# Designing a minibinder against the bS18 alanine N-acetyltransferase

A binder for this site had to meet two kinds of chemistry at once: a helix displaying greasy side chains, and a neighbouring glycine-rich stretch offering mostly polar backbone. The target was the [ribosomal protein bS18]-alanine N-acetyltransferase of Gammaproteobacteria, and the binder was an 80-residue helical protein. All structures and binding effects described here were computed, and only experiments could confirm them.

Target sequence: MPIEDECHSHPWSEKTFRSCIGGRYFGKKLSEKLNEPDNIVGFYIGEYVIDEATLMDICVKPSNQGQGLGKKLLAQFINQAKVQGAVKIWLEVRAKNITAQMLYMNVGFIETGRRTGYYPSASGFGYEDAIVMCLSL

Starting binder: SVYEDAAAAIRAARDRALANPDDDDAHEAFQQAINDFLDNNDGLNEEPSDEELELQQNVLQAQLEGQELISEAREEARRR

Predicted complex (target, then binder):
Amino acid sequence: MPIEDECHSHPWSEKTFRSCIGGRYFGKKLSEKLNEPDNIVGFYIGEYVIDEATLMDICVKPSNQGQGLGKKLLAQFINQAKVQGAVKIWLEVRAKNITAQMLYMNVGFIETGRRTGYYPSASGFGYEDAIVMCLSL
Amino acid sequence: SVYEDAAAAIRAARDRALANPDDDDAHEAFQQAINDFLDNNDGLNEEPSDEELELQQNVLQAQLEGQELISEAREEARRR
Repeated sequence: MPIEDECHSHPWSEKTFRSCIGGRYFGKKLSEKLNEPDNIVGFYIGEYVIDEATLMDICVKPSNQGQGLGKKLLAQFINQAKVQGAVKIWLEVRAKNITAQMLYMNVGFIETGRRTGYYPSASGFGYEDAIVMCLSL
Repeated sequence: SVYEDAAAAIRAARDRALANPDDDDAHEAFQQAINDFLDNNDGLNEEPSDEELELQQNVLQAQLEGQELISEAREEARRR
């Protein structure tokens, strides 16, 4: 069965988002209205270990895409990684997610590797490569 | 299309920056052409059609080639 969910595993509620945070994991959410914390329109989740951070997940709700929210979330993640002392940031992105790759390259991420067949294809058949990227701080 | 227009704008700004590698405003204009596209097309987790994928790949290639070439030209100009 085809899967059309672009942010399949992301937490869209305050309760679910908080369950992803703790220990080495950190994150930030964006809400549509300041007094409606359960109406999350985007978030990031990062991990830091020693002196490196990893962007584990970054999502913008499809209905809110095209408004620069991804750029805003990415900038917030990078700034927080710097505050925590990271000297490098890592991420993985689907090879067909061209606009995300452009976003990452625009802030200085560089492709450093590729994992063949890492992601199941959205069509439900075959697999899609993951591109590994790194930003040196 | 929006993708073809973006690729053309990025490449035009690239050419201007390559002609003037010491000109920080030309470099900033190149970055702004990319930001103009991304501010309206930041579809994280987007799954484009095959036709859109090809067009988007051309925009990405314009960005990547421009960033690499401008960086090399600015480094060479600084050494002169």

The binder's helix 2 lay against the target helix bearing Met102, Leu103 and Asn106. The following binder loop approached the target's Gly66 to Gly70, and helix 3 ran past the target's Ile98, Met102 and Met105. Each step introduced mutations into the baseline, the best binder so far, and was compared with it. Mutated residues always belong to the binder.

## Helix 2 and the adjoining loop

Step 1, D39R, reversed the charge of an aspartate that formed a salt bridge with target Lys71. Predicted binding was about the same, and the baseline was kept. The arginine merely grazed target Gly66 to Gly68, so the salt bridge appeared dispensable, as solvent-exposed ion pairs often are.

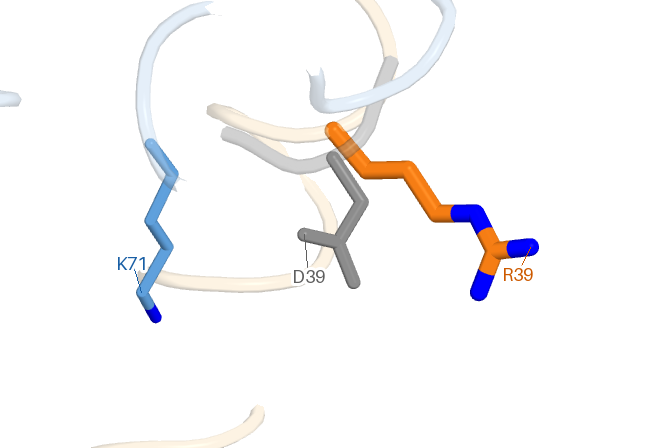
D39R beside target Lys71, with the old side chain in gray, the new one in orange and target residues in blue. Each close-up shows one of several predicted models, with close polar atoms joined by dashes; a bond that most other predictions lack is treated as absent in the text.

Step 2 combined D42L, E47Q and L60W. Asp42 had hydrogen-bonded to the target backbone at Gly66 and Gly68 to Gly70, Glu47 had scarcely reached the target, and Leu60 had rested on its Ile98 and Met102. The variant was predicted to bind more weakly and was discarded. Leu42 packed against target Gly70, Thr99 and Leu103, Gln47 met Ala122, and Trp60 extended to Gln101 and Met105, while the binder's Gln63 lost Met102. Leucine's side chain cannot accept backbone hydrogen bonds, a plausible cost, although no mutation was isolated.

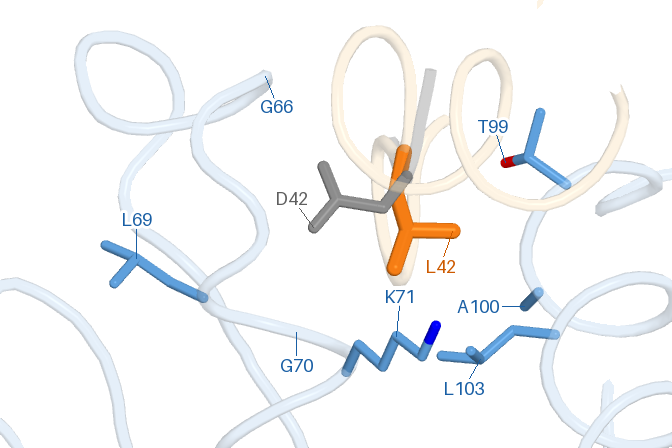
D42L with target Gly66, Leu69, Gly70, Thr99 and Leu103.

In step 3, E46G removed a loop side chain that only brushed target Glu6, Asn97 and Thr99. Predicted binding held steady, leaving the baseline in place. Glycine stayed in faint contact with Asn97, and the glutamate had apparently contributed little.

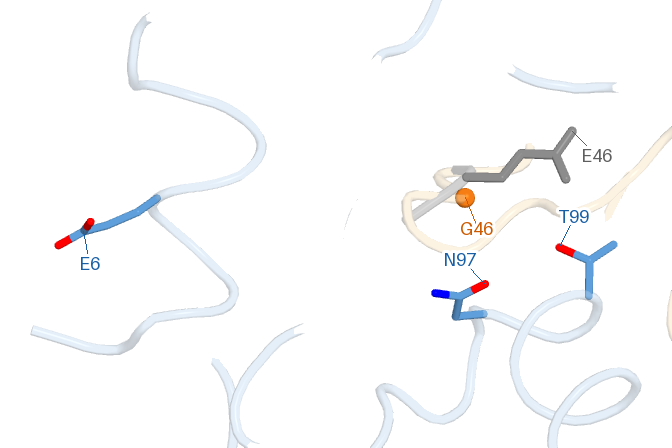
E46G near target Glu6, Asn97 and Thr99.

Step 4 brought together Q31Y, L38N and E47Q. Gln31 had hydrogen-bonded to target Asn106, Leu38 had packed on Met102, Leu103 and Asn106, and Glu47 was peripheral. This design was predicted to bind much more weakly and was dropped. Tyr31 found no stable partner, Gln47 touched target Ala122, and Asn38 retained only Asn106. Placing a polar amide against a hydrophobic patch was a likely cause, though the lost hydrogen bond may have contributed.

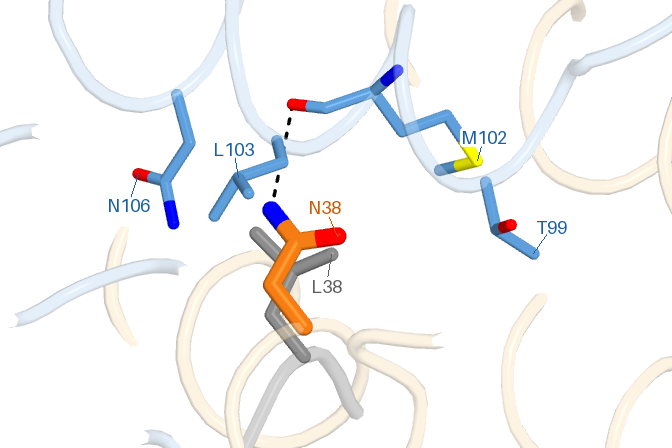
L38N with target Thr99, Met102, Leu103 and Asn106.

## The hydrophobic contacts of the loop and helices

Step 5 introduced L44F, E46K and V59R. Leu44 had nestled among target Ile58, Gly70, Ala100 and Leu103, Glu46 had been marginal, and Val59 had leaned on Met102. Far weaker binding was predicted, and the variant was rejected. It could not be placed reliably on the target, so its contacts were unknown. Crowding by phenylalanine or a charge beside Met102 could each have been responsible.

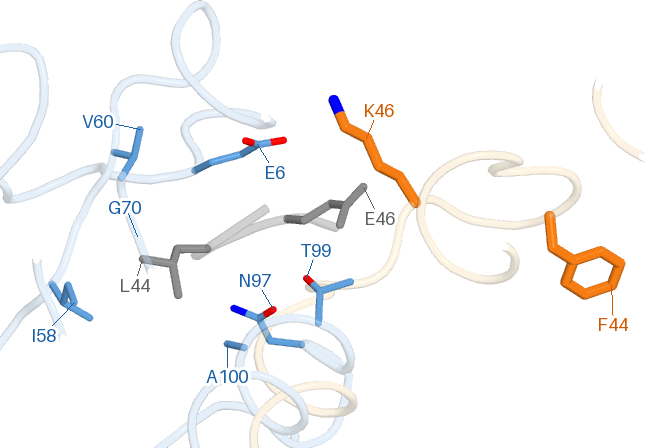
L44F and E46K laid onto the baseline's pose, with target Glu6, Ile58, Val60, Gly70, Thr99 and Ala100.

Step 6 comprised N35H, Q63F and Q67I. Asn35 had hydrogen-bonded to target Lys71 and Asn106, Gln63 had packed on Met102 and bonded to its backbone, and the binder's Gln67 had skimmed Met105 and Asn106. The variant was predicted to bind about as tightly as the baseline, which stayed. His35 preserved the hydrogen bonds, Phe63 covered target Met102, Met105 and Asn106, and Ile67 made no lasting contact. Broader packing may have offset the hydrogen bond lost at position 63.

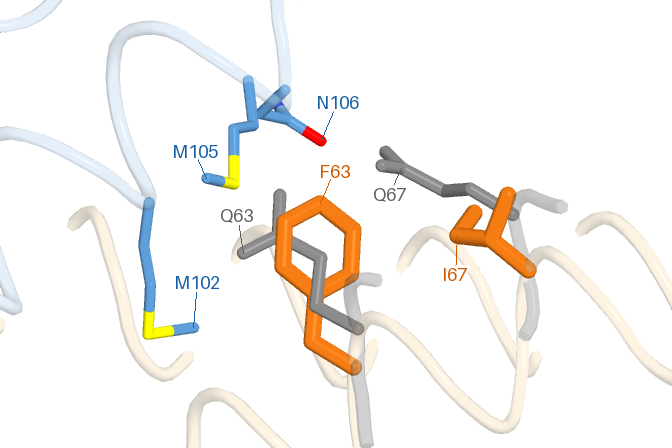
Q63F and Q67I facing target Met102, Met105 and Asn106.

Step 7 joined L38F, E46L and L60R, replacing the lightly engaged Glu46 and two leucines that both touched target Met102. The result was predicted to bind far more weakly and was set aside. No dependable bound arrangement emerged. Extra bulk at 38 and a charge at 60 were both possible causes.

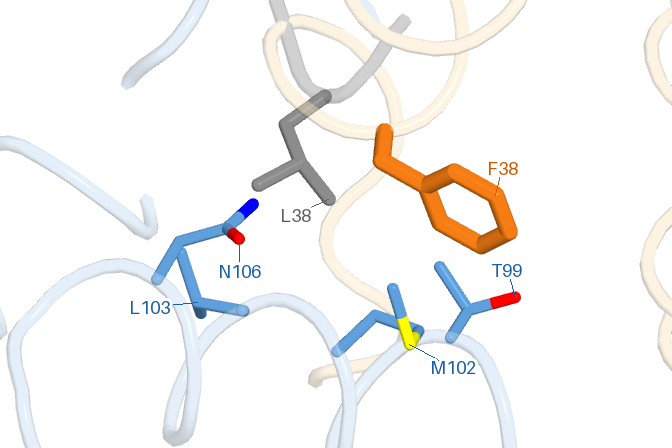
L38F with target Thr99, Met102, Leu103 and Asn106.

## Around the target's Met102

Step 8 made the single mutation Q63M, at the glutamine that packed on target Met102 and hydrogen-bonded to its backbone. The variant was predicted to bind more tightly and became the baseline. Methionine gave up the hydrogen bond but spread over Met102, Met105 and Asn106, while the binder's Ile34 lost contact with Asn106. A long, flexible, nonpolar chain probably suited this methionine-rich surface. Phe63 had reached the same residues without a predicted gain, but it was more rigid and had come with other mutations.

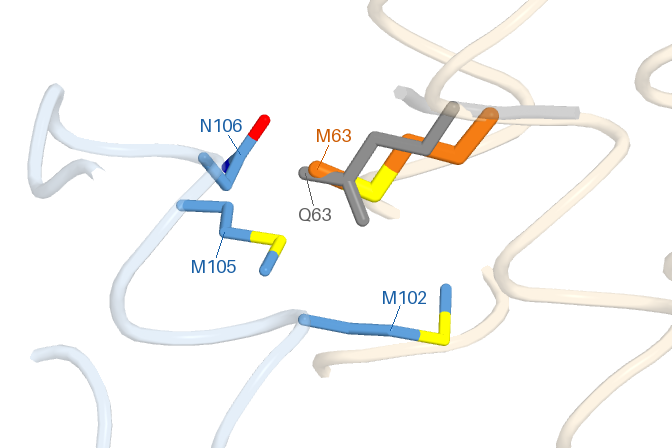
Q63M against target Met102, Met105 and Asn106.

In step 9, M63I exchanged that methionine, with its contacts to target Met102, Met105 and Asn106, for a branched side chain. Weaker binding was predicted, so Met63 stayed. Isoleucine reached only Met102, and the binder's Phe37 lost target Thr99. Hydrophobicity alone seemed insufficient, with length or shape also mattering.

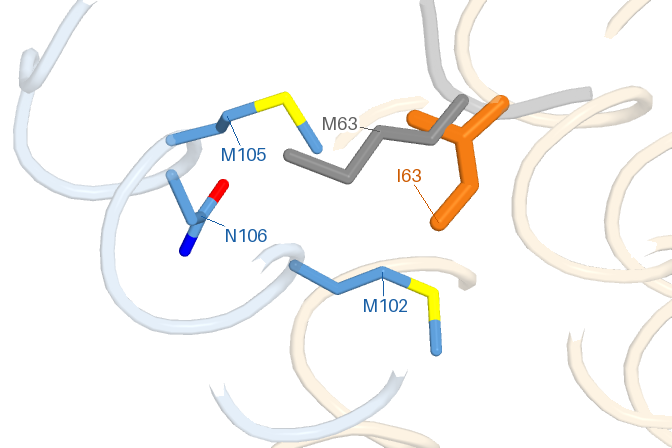
M63I against target Met102, Met105 and Asn106.

Step 10 combined F37V, D42Y and L64T. In this baseline, Phe37 packed on target Thr99 and Met102, Asp42 lay against Gln65, and Leu64 hardly met Met105. The trio was predicted to bind more weakly and was not retained. Val37 no longer held the target, Tyr42 packed on Thr99, and Thr64 settled on Met105. Losing the aromatic cover over Met102 may have outweighed these new contacts, though the effects could not be separated.

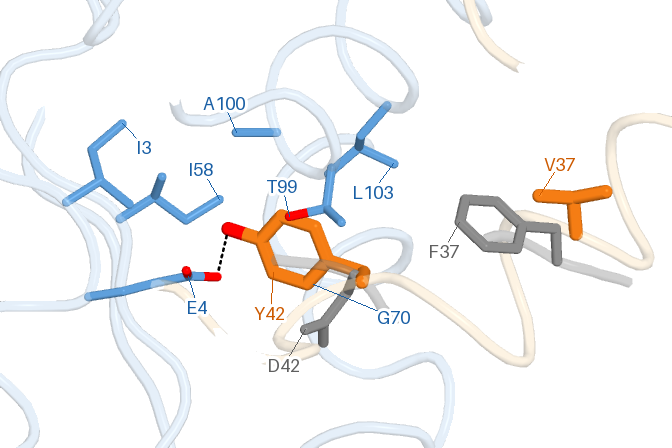
D42Y and F37V with target Ile58, Gly70, Thr99, Ala100 and Leu103.

## The loop and the face of helix 3

Step 11, L44V, shortened the leucine then touching target Ile58, Val60 and Gly70. Predicted binding was essentially unchanged, and leucine remained. Valine kept those partners, added Cys59 and made a backbone hydrogen bond to Asn97, while the binder's Asn45 bonded to target Val60 and Gln65. The loop apparently adjusted around a smaller aliphatic group.

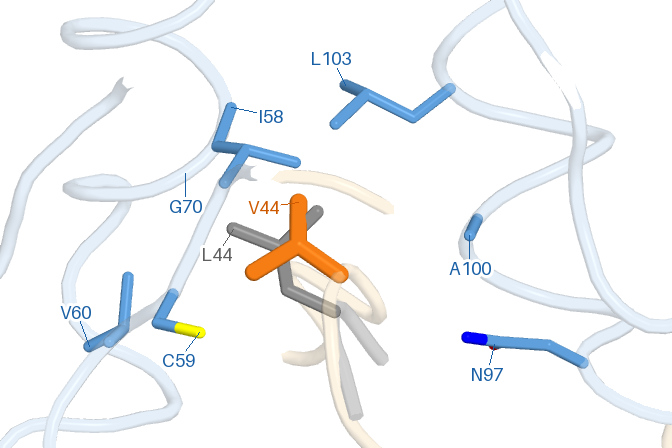
L44V among target Ile58, Cys59, Val60, Gly70 and Asn97.

Step 12 introduced E47R, D50N and L60E. Glu47 had packed on target Ala122, Asp50 had no regular partner, and Leu60 had covered Ile98 and Met102. With no appreciable change in predicted binding, the baseline stood. Arg47 formed a salt bridge with target Asp5 but also approached the like-charged Arg94, effects that may have cancelled. Asn50 stayed unengaged. Glu60 packed on target Ile98, Met102 and Met105, presumably through its methylene groups, suggesting that this position could accommodate a charged tip.

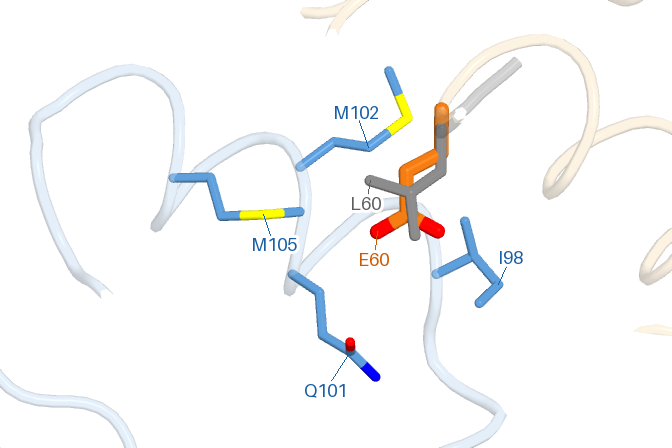
L60E with target Ile98, Gln101, Met102 and Met105.

Step 13 was Q57M, at a glutamine resting on target Ile98. The variant was predicted to bind comparably and was not adopted. Methionine likewise touched only Ile98, so its greater hydrophobicity probably found little further surface to bury.

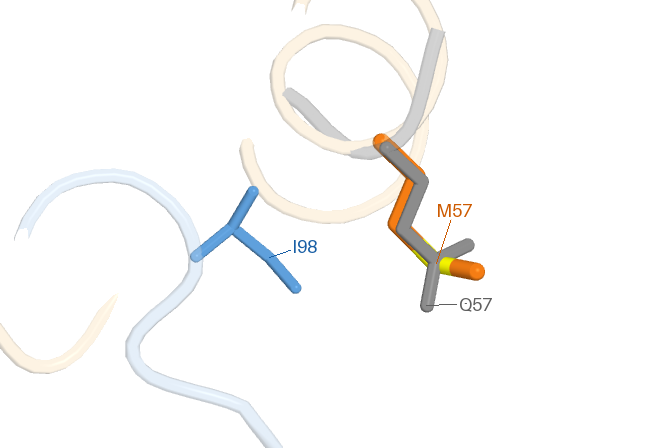
Q57M beside target Ile98.

Step 14 grouped N41S, V59T and Q67V. Asn41 had grazed target Thr99, Val59 had packed on Met102, and the binder's Gln67 had no steady contact. This combination was predicted to bind more weakly and was abandoned. Ser41 brushed target Gly66 and Thr99, Thr59 still met Met102, and Val67 remained free. The contacts did not explain the decline, although a hydroxyl against methionine, or valine's poor helix propensity at 67, might have contributed.

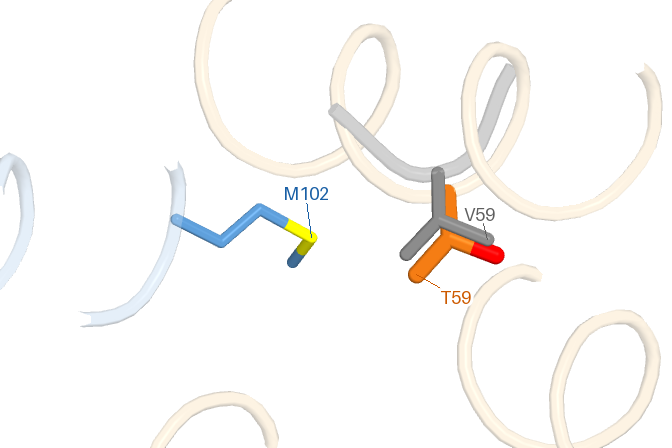
V59T beside target Met102.

## Helix 2 and its neighbours

Step 15 combined L38F, E46D and E47L. Leu38 had packed on target Met102, Leu103 and Asn106, Glu46 now hydrogen-bonded to Thr99, and Glu47 touched Ala122. Much weaker binding was predicted, and the baseline was kept. As in step 7, the binder had no trustworthy placement, which cast suspicion on the shared L38F.

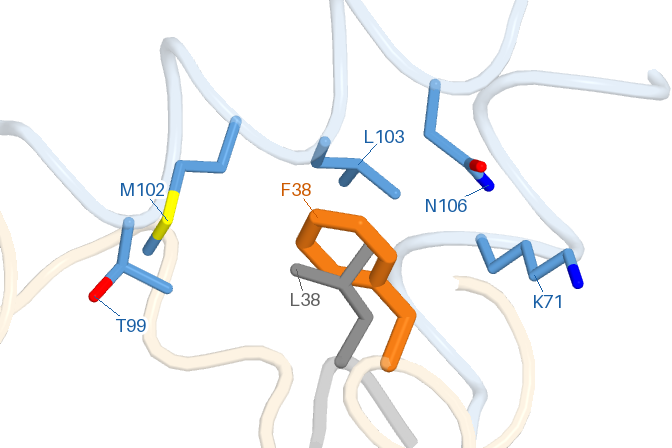
L38F with target Lys71, Thr99, Met102, Leu103 and Asn106.

In step 16, D39P replaced the aspartate that paired with target Lys71 and made a backbone hydrogen bond to Gly68. The variant was predicted to bind more weakly and was discarded. The backbone bond survived, but the salt bridge disappeared, and the binder's Phe37 and Leu38 lost target Thr99 and Leu103, respectively. Since D39R had shed the salt bridge without a predicted penalty, distortion of helix 2 by proline was the likelier explanation.

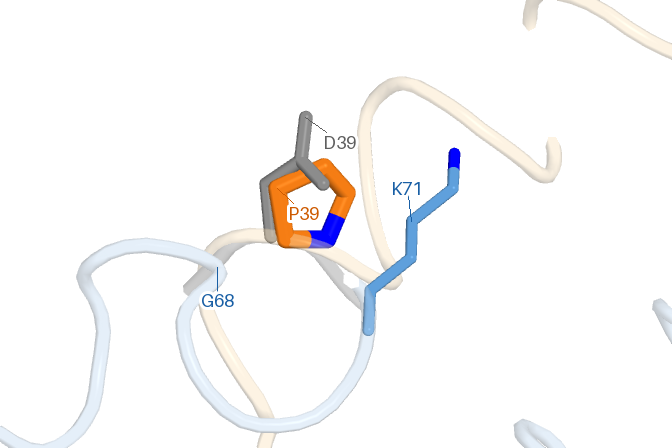
D39P near target Gly68 and Lys71.

Step 17 applied L38F alone to the leucine lying on target Met102, Leu103 and Asn106. It was predicted to bind far more weakly, and leucine was retained. Phenylalanine touched the same residues, and the binder's Asp42 even gained hydrogen bonds to the target backbone, so the contacts offered no explanation. The rigid ring probably fitted poorly in space suited to leucine, and this mutation could have accounted for steps 7 and 15.

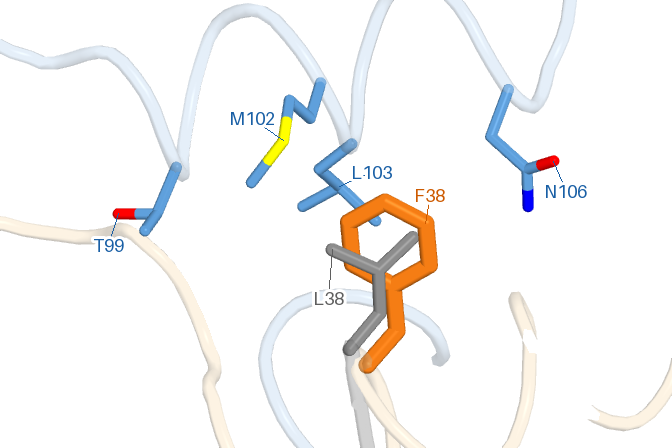
L38F against target Thr99, Met102, Leu103 and Asn106.

Step 18 introduced A8D, N40E and L60M. Ala8, in helix 1, had no steady target contact, Asn40 skimmed target Gly66, and Leu60 packed on Ile98 and Met102. The variant was predicted to bind more tightly and became the baseline. Asp8 and Glu40 were no more engaged than their predecessors, whereas Met60 extended to target Met105. Elsewhere, the binder's Asp39, Asn41 and Asp42 gained contacts with target Gly68, Thr99 and Gly66, respectively, and Met63 lost Asn106. Flexible nonpolar packing at 60 may have helped, but no mutation could be credited alone, and Trp60 and Glu60 had also reached Met105 in variants with no predicted gain.

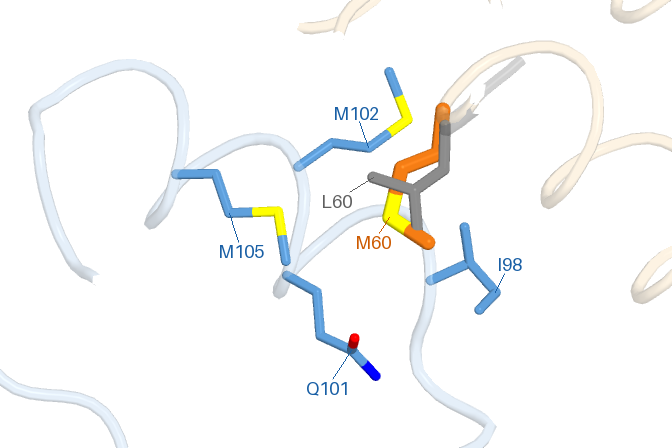
L60M with target Ile98, Gln101, Met102 and Met105.

## What the target asks of a binder

The best design overall carried A8D, N40E, L60M and Q63M. It was predicted to bind far more tightly than the starting binder, and its interface was modelled with confidence.

Final binder: SVYEDAADAIRAARDRALANPDDDDAHEAFQQAINDFLDENDGLNEEPSDEELELQQNVMQAMLEGQELISEAREEARRR

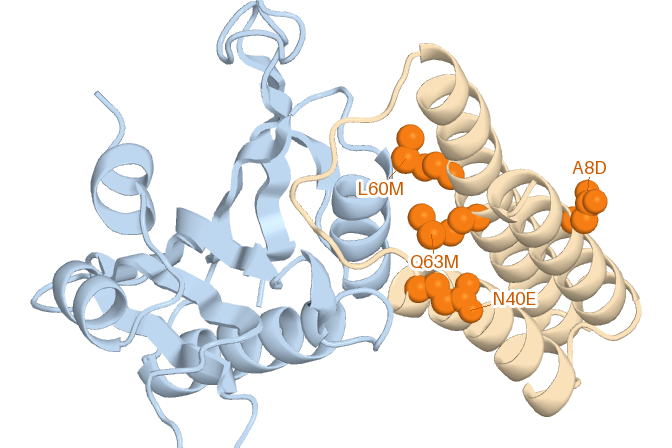
The final complex, with the target in pale blue, the binder in pale orange and side chains that differ from the start as orange spheres.

The predictions favored well-fitted nonpolar cover for the target's Ile98, Met102, Leu103 and Met105. The clearest preferences were leucine at binder position 38 and methionine at 63. Phe37, Val59 and Met60 completed that surface, although their separate contributions were never tested. In the loop, position 44 suited leucine or valine beside target Ile58 and Gly70. Asp42 hydrogen-bonded to the glycine-rich backbone, and both variants that replaced it, alongside other mutations, were predicted to bind more weakly. Position 35 kept its hydrogen bonds to target Lys71 and Asn106 as either asparagine or histidine.

Positions 46 and 57 and the charge at 39 appeared more forgiving. The predictions argued against phenylalanine at 38, proline at 39 and isoleucine at 63, and less conclusively against a polar residue at 38 or 59, a small one at 37 and an aromatic one at 44.